# Shaping a minibinder for a Eubacteriales transcriptional regulator

The target is a transcriptional regulator from Eubacteriales.

Target sequence: MSEYLTEWFQGFEKGINSLDQKAKESFFYSCGRNCVEIGVKKVYEELYIDSGKKLDTFFLRLNEMKTVGGEIVNPGKVYDITFSHCVCELHRQGYIHSDCICECSRQSIIHVMKSLEPELQMQVDKISTVLGGGKECRFRISIEEDA

Starting binder: GDEENLAILQDLAEQFDELLEEVGKMTMPEMMMINSLLVGFRDLVRLTAEEIEERIAAGDEDYSEEQYNKRKEMADNFQDNVDRIRKFIEMANQ

In silico complex, binder last:
Amino acid sequence: MSEYLTEWFQGFEKGINSLDQKAKESFFYSCGRNCVEIGVKKVYEELYIDSGKKLDTFFLRLNEMKTVGGEIVNPGKVYDITFSHCVCELHRQGYIHSDCICECSRQSIIHVMKSLEPELQMQVDKISTVLGGGKECRFRISIEEDA
Amino acid sequence: GDEENLAILQDLAEQFDELLEEVGKMTMPEMMMINSLLVGFRDLVRLTAEEIEERIAAGDEDYSEEQYNKRKEMADNFQDNVDRIRKFIEMANQ
């Protein structure tokens, strides 16, 4: 059974990696949104409220969680969210071995941040992933200032 | 481009058709993850169909109703598989 899924996901990885970047982004936008709506988004929303709706406090308090960490890179402007191991169920089960699915995680972080602060303009960058050979998954959230 | 993406998406649609024959052997987390992937592809294909529809309406002769219908049919196939796997998820929760 899991051997069948392992082989199936090998074909899936080849297919998704062959799509052009625009198509991959569109796919992962919807996939990432669906992945966080199941429950984890609510956990972050509650932590944000408990942090007085202040981003500096929120990112520092991520460190109170088991597998998540937060760093203030530049107060009020740039933050990192880190994961000590891959949060993707497909990787934890051994089905996925390339970091193409990490775009799903990036989109999920965007959805969470928009849920916390709907008016906030931001950019989320993938700094490192366990699937990409890093020791941890690290995403950088940069708050954009309008002119 | 578009032709290469379409061939890849058609191949993936066929792979999902085969996968869904094994859904009864999946765990709940596996079914929920497959559901998310199916939703992602359905929405991607729907978006491309909408873009083609807009181009046809704008008079772009490079786009045809045949191209639109092909994407619509593929999106419907992904939706059928979304409906199938959600039925299994609901049965498992009873």

Every structure and binding outcome here is a computed prediction, and nothing has been measured.

## The central face of helix 2

Binder F41 rests against target F12, I16 and F27. Does predicted binding go down after F41L?

Yes, it goes down, so the starting design remains the template, the best design so far on which each step builds. Leucine loses target I16, the pose shifts, and binder N5 leaves target L19 and D20. The smaller side chain probably fills this hydrophobic patch less well.

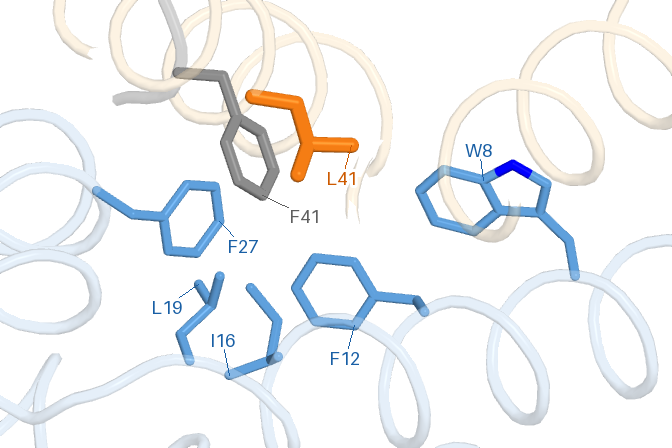
F41L, with the old side chain in gray, the new one in orange, and target W8, F12, I16, L19 and F27 in blue. These views use one predicted model apiece and draw its polar contacts as dashes; the text goes by what most predictions agree on, which may be fewer bonds.

Binder D43 touches target S30 and hydrogen-bonds to it. Does D43S do anything to modelled binding?

Not really: it is about neutral, and the template keeps D43. Serine retains the hydrogen bond without the packing. Binder N35 and R86 gain bonds to target N34 while binder N5 loses its bonds to target D20, so gains and losses may cancel.

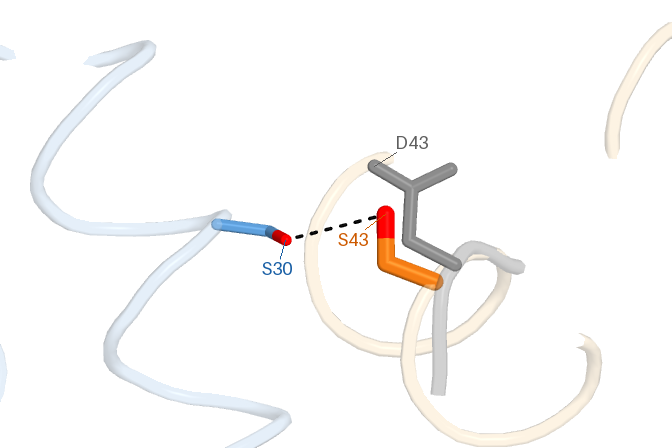
D43S beside target S30.

Binder L37 lies against target F9 and F12. Is predicted binding preserved with L37F?

It is preserved and improved, and this variant becomes the template. The ring gives up target F9, keeps F12 and reaches F27, C31, L90 and I101. It appears to fill a hydrophobic pocket that leucine only partly occupies.

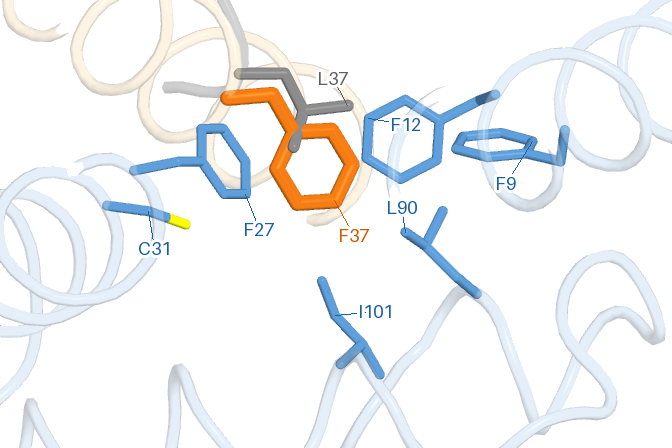
L37F among target F9, F12, F27, C31, L90 and I101.

## The loops and helix 2

Binder M26 sits in a loop, with no consistent target contact. Does computed binding fall after M26L?

Yes, it falls, and M26 stays. Leucine makes no lasting contact either, yet the pose moves and binder N5 loses target L19 and D20. The local contacts do not explain this result.

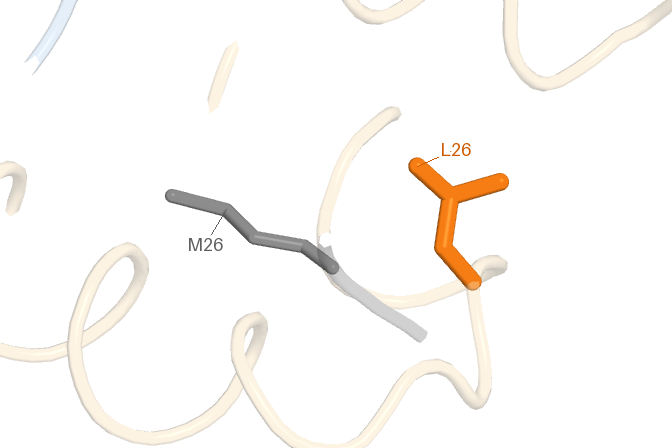
M26L, with the old binder laid onto the new pose and no target residue near enough to draw.

Binder G1, at the chain's tip, grazes target D20, while binder F41 meets target F12, I16 and F27. Does G1I+F41Y affect binding at all?

Yes, it is predicted to weaken binding greatly, and neither change is kept. Isoleucine finds no stable partner, tyrosine loses target I16, and the binder shifts. A hydroxyl may be unwelcome in this nonpolar patch, though its effect cannot be separated from that of G1I.

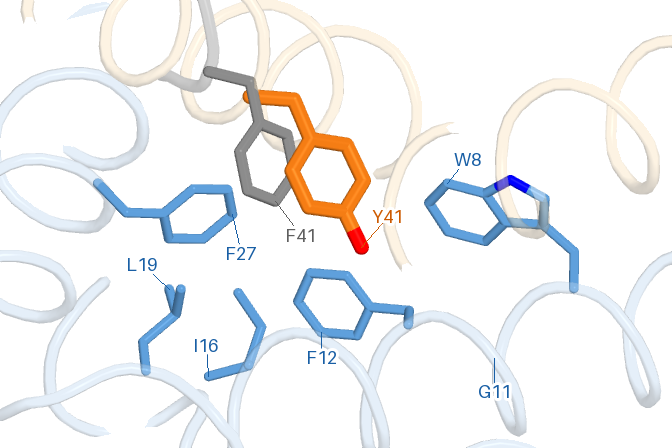
F41Y with target W8, G11, F12, I16, L19 and F27.

Binder M32, early in helix 2, leans on target I38. Does binding hold up in the M32K variant?

Yes, it is essentially preserved in the prediction, and the template is unchanged. Lysine still touches target I38, although binder E18 and L19 lose their backbone hydrogen bonds to target Y4. The hydrocarbon stretch of lysine can probably stand in for methionine.

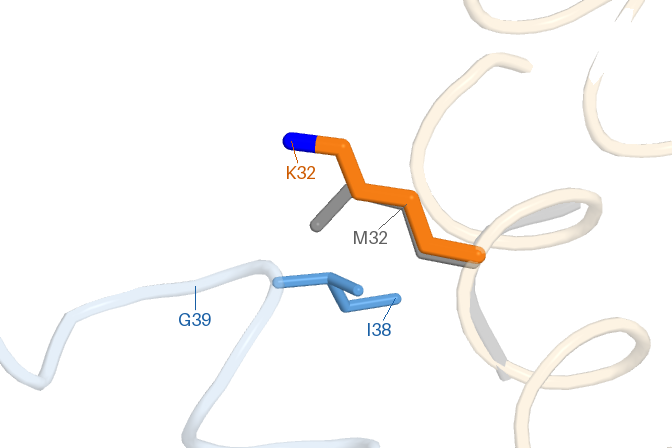
M32K next to target I38 and G39.

## Helix 1 and the polar contacts of helix 2

In helix 1, binder E18 and L19 make backbone hydrogen bonds to target Y4, and the leucine also touches target Y4 and W8. Does predicted binding drop after E18A+L19V?

No, it rises instead, and both changes join L37F in the template. Alanine rests on target Y4, and valine on target L5 and W8. Binder L12 gains contacts with target W8 and G11, while binder N5 loses its bonds to target D20. Smaller side chains may let the helix settle closer around target W8, but neither change can be credited alone.

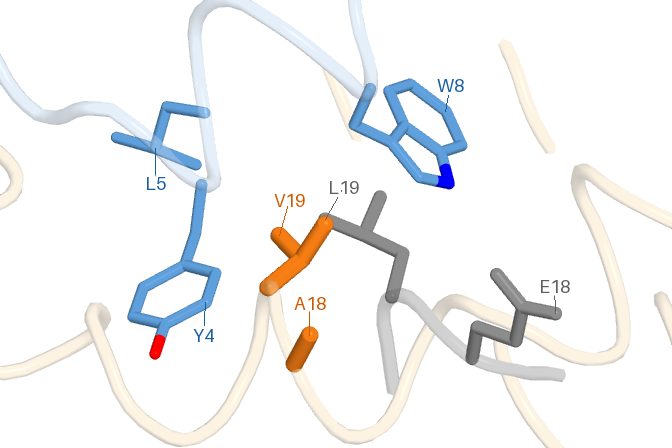
E18A+L19V against target Y4, L5 and W8.

Binder I8 in helix 1 only brushes target G11, K14 and G15, while binder E51 in helix 2 forms a salt bridge with target K22. Does I8Y+E51P make any difference?

Yes, modelled binding is much weaker, and the pair is dropped. Tyrosine settles against the same residues and hydrogen-bonds to the backbone of target G11, but the salt bridge is gone. That loss, along with proline's tendency to break helices, could outweigh the new contacts, though tyrosine may also carry a cost.

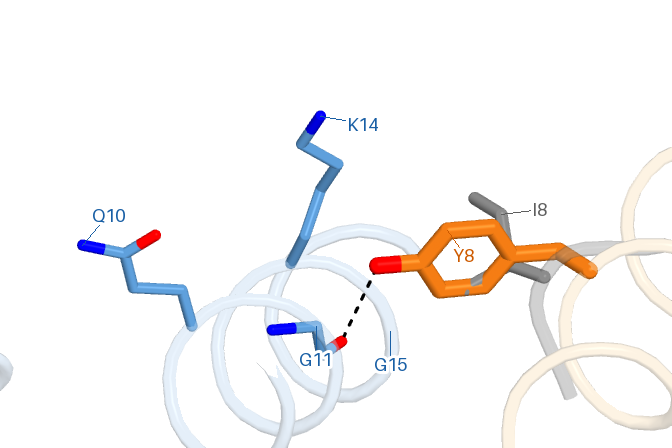
I8Y near target Q10, G11, K14 and G15.

Binder E22 in helix 1 touches target S2, Y4 and L5 and hydrogen-bonds to that serine, while binder D43 bonds to target S30. Is binding preserved with E22D+D43Q?

No, it is predicted to be sharply reduced, so the template stands. The variant has no reliable pose from which to read contacts. Shortening one polar side chain while lengthening and neutralizing another might misplace both hydrogen bonds, but this is conjecture.

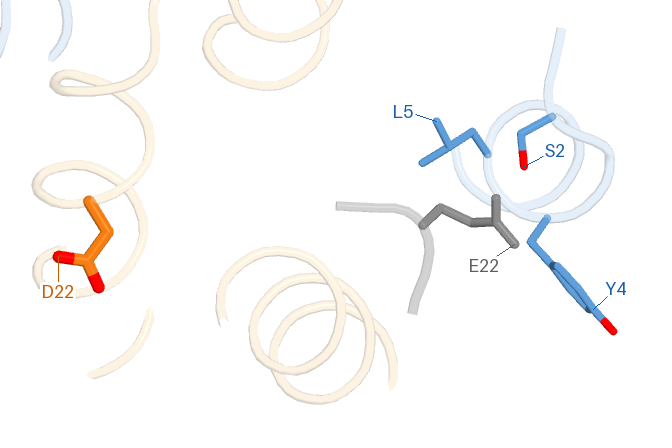
E22D, with the variant laid onto the template's pose beside target S2, Y4 and L5.

In helix 1, binder N5 touches target S18, and binder L12 lies across target W8, G11 and F12, with a backbone hydrogen bond to the tryptophan. Does expected binding decline after N5I+L12H?

Yes, it declines steeply, and both changes are discarded. The binder can no longer be placed with confidence. Polar histidine may suit the hydrophobic surface poorly, although N5I could also contribute.

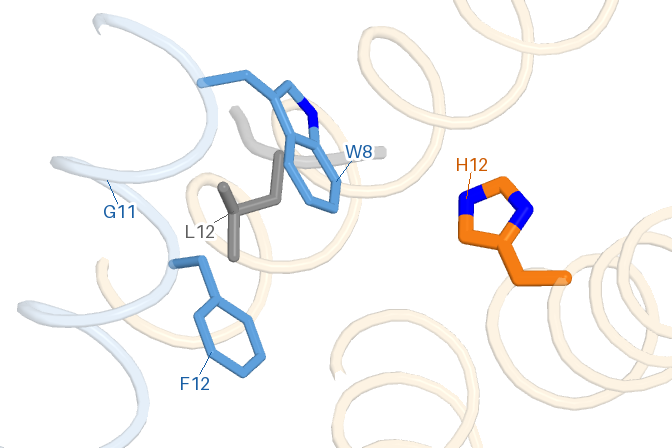
L12H, with the variant overlaid on the template's pose near target W8, G11 and F12.

With binder N5 still against target S18 and binder L12 against target W8, G11 and F12, does N5D+L12F do anything to binding?

Yes, it weakens predicted binding, and the template stays as it is. Aspartate hydrogen-bonds to target S18 and phenylalanine keeps all of leucine's partners, so the contacts offer no clear explanation. The added charge or bulk may be responsible.

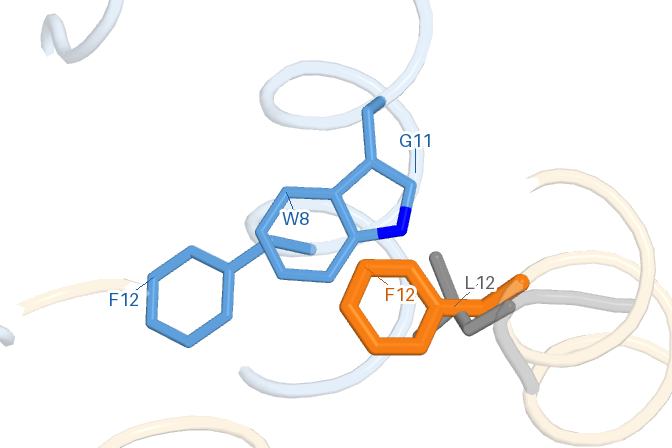
L12F against target W8, G11 and F12.

## Helix 2 around target F27 and S30

Binder D43 still touches and hydrogen-bonds to target S30. Is binding preserved with D43S, now that the template carries E18A+L19V+L37F?

No, computed binding is greatly reduced, and D43 stays. Serine keeps the hydrogen bond, but the pose moves and binder L12 loses target W8 and G11. Since the same change is neutral in the starting design, its effect seems to depend on how the rest of the binder sits.

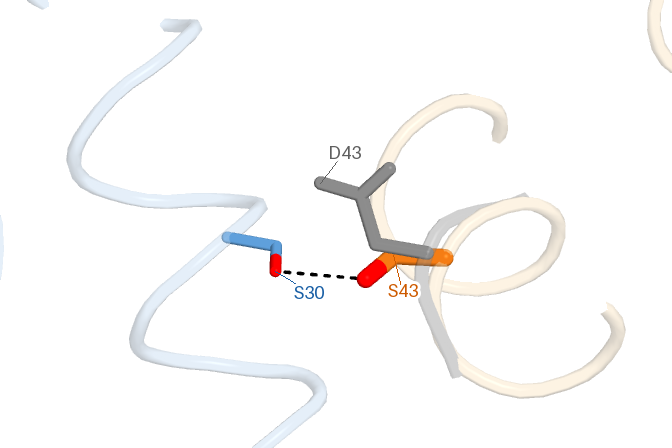
D43S and target S30.

Binder F37 nestles among target F9, F12, F27, C31, L90 and I101, and binder L44 covers target L19 and A23. Does predicted binding go down after F37L+L44G?

Yes, by a large margin, and neither change is carried forward. Leucine reaches only target F9 and F12, while glycine just skims target S26 and F27. Undoing the earlier L37F gain probably explains part of the drop, and glycine may add to it by removing packing and loosening the helix.

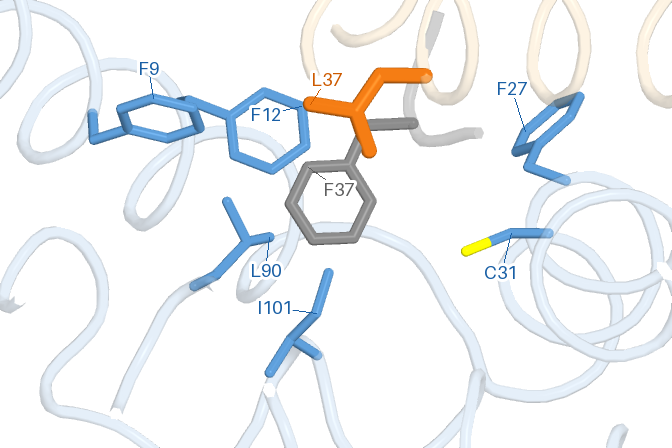
F37L amid target F9, F12, F27, C31, L90 and I101.

## The borders of the hydrophobic patch

Binder I8 in helix 1 makes only glancing contact with target G11, K14 and G15. Does I8R have any effect?

Yes, it weakens modelled binding, so I8 remains. Arginine lies against target K14 and G15, and binder E30 loses contact with target E89. Placing a positive charge beside a lysine may cost more than the closer packing returns.

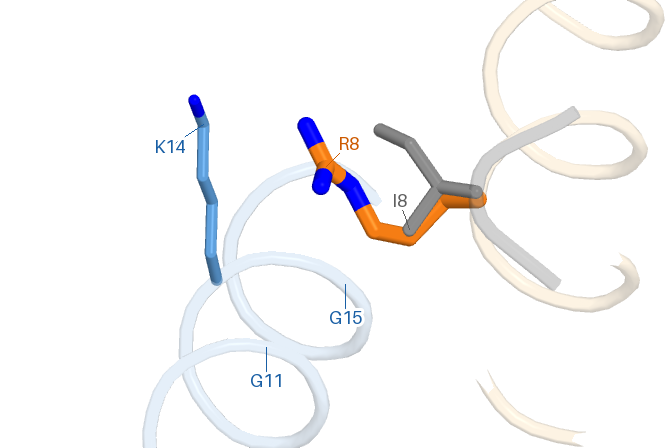
I8R beside target G11, K14 and G15.

Binder L38 in helix 2 touches target W8. Is predicted binding maintained with L38V?

Yes, it is essentially maintained, and the template keeps L38. Valine has no persistent target contact, but binder V19 picks up target Y4 and binder M26 picks up target Y95. Either these compensate or the lost contact matters little.

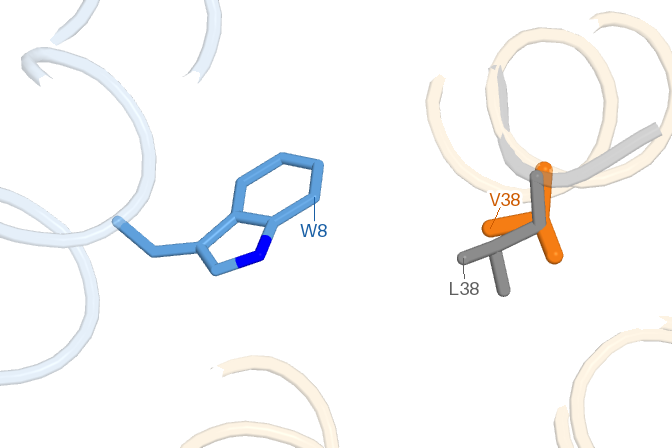
L38V near target W8.

Binder M33 in helix 2 sits against target C88 and L90. Does computed binding fall after M33Q?

No, it goes up instead, and the change enters the template. Glutamine touches target V87 and L90, binder E30 gains a hydrogen bond to target Q93, and binder V19 meets target Y4. Glutamine may suit a partly exposed site, offering similar reach with a polar tip, though it shows no hydrogen bond of its own to the target.

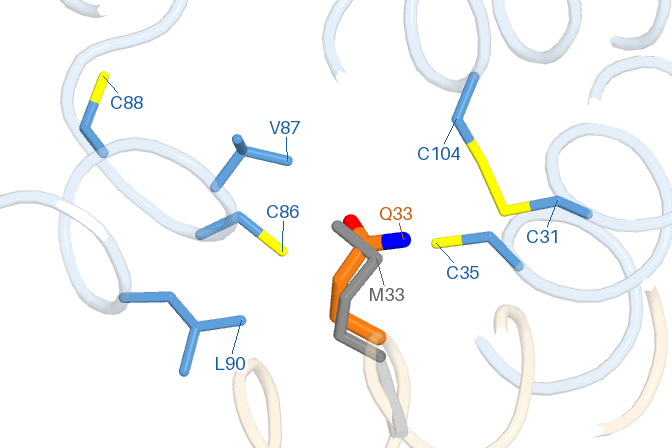
M33Q with target C31, C35, C86, V87, C88, L90 and C104.

## The interface as a whole

The best design carries E18A+L19V+M33Q+F37, the phenylalanine coming from L37F. It has a confidently modelled interface and is predicted to bind far better than the starting binder.

Final binder: GDEENLAILQDLAEQFDAVLEEVGKMTMPEMMQINSFLVGFRDLVRLTAEEIEERIAAGDEDYSEEQYNKRKEMADNFQDNVDRIRKFIEMANQ

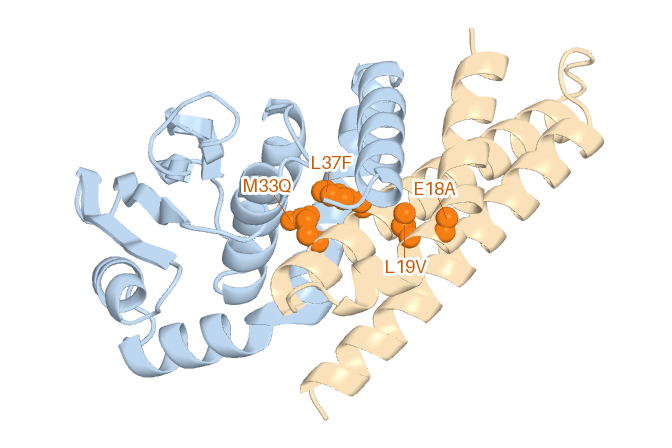
The final complex, with the target in pale blue, the binder in pale orange and the side chains that differ from the start as orange spheres.

The predictions favor a hydrophobic center on binder helix 2. Phenylalanine at position 37 reaches target F12, F27, C31, I96 and I101, and phenylalanine at 41 keeps a contact with target I16 that leucine and tyrosine miss. On helix 1, they favor modest nonpolar side chains: binder L12 and V19 around target W8, with alanine at 18.

Around this center, the favored binder has glutamine at 33, D43 bonded to target S30 and E51 paired with target K22. It also keeps E22 and L44, although the evidence for these, as for binder L12 and E51, comes only from paired changes. Binder positions 32 and 38 tolerate lysine and valine, respectively.

The predictions argue against shrinking the central aromatic residues or placing a positive charge beside target K14, and less directly against proline or glycine in helix 2. They also suggest caution with mild-looking changes such as M26L or D43S, which can shift the whole pose.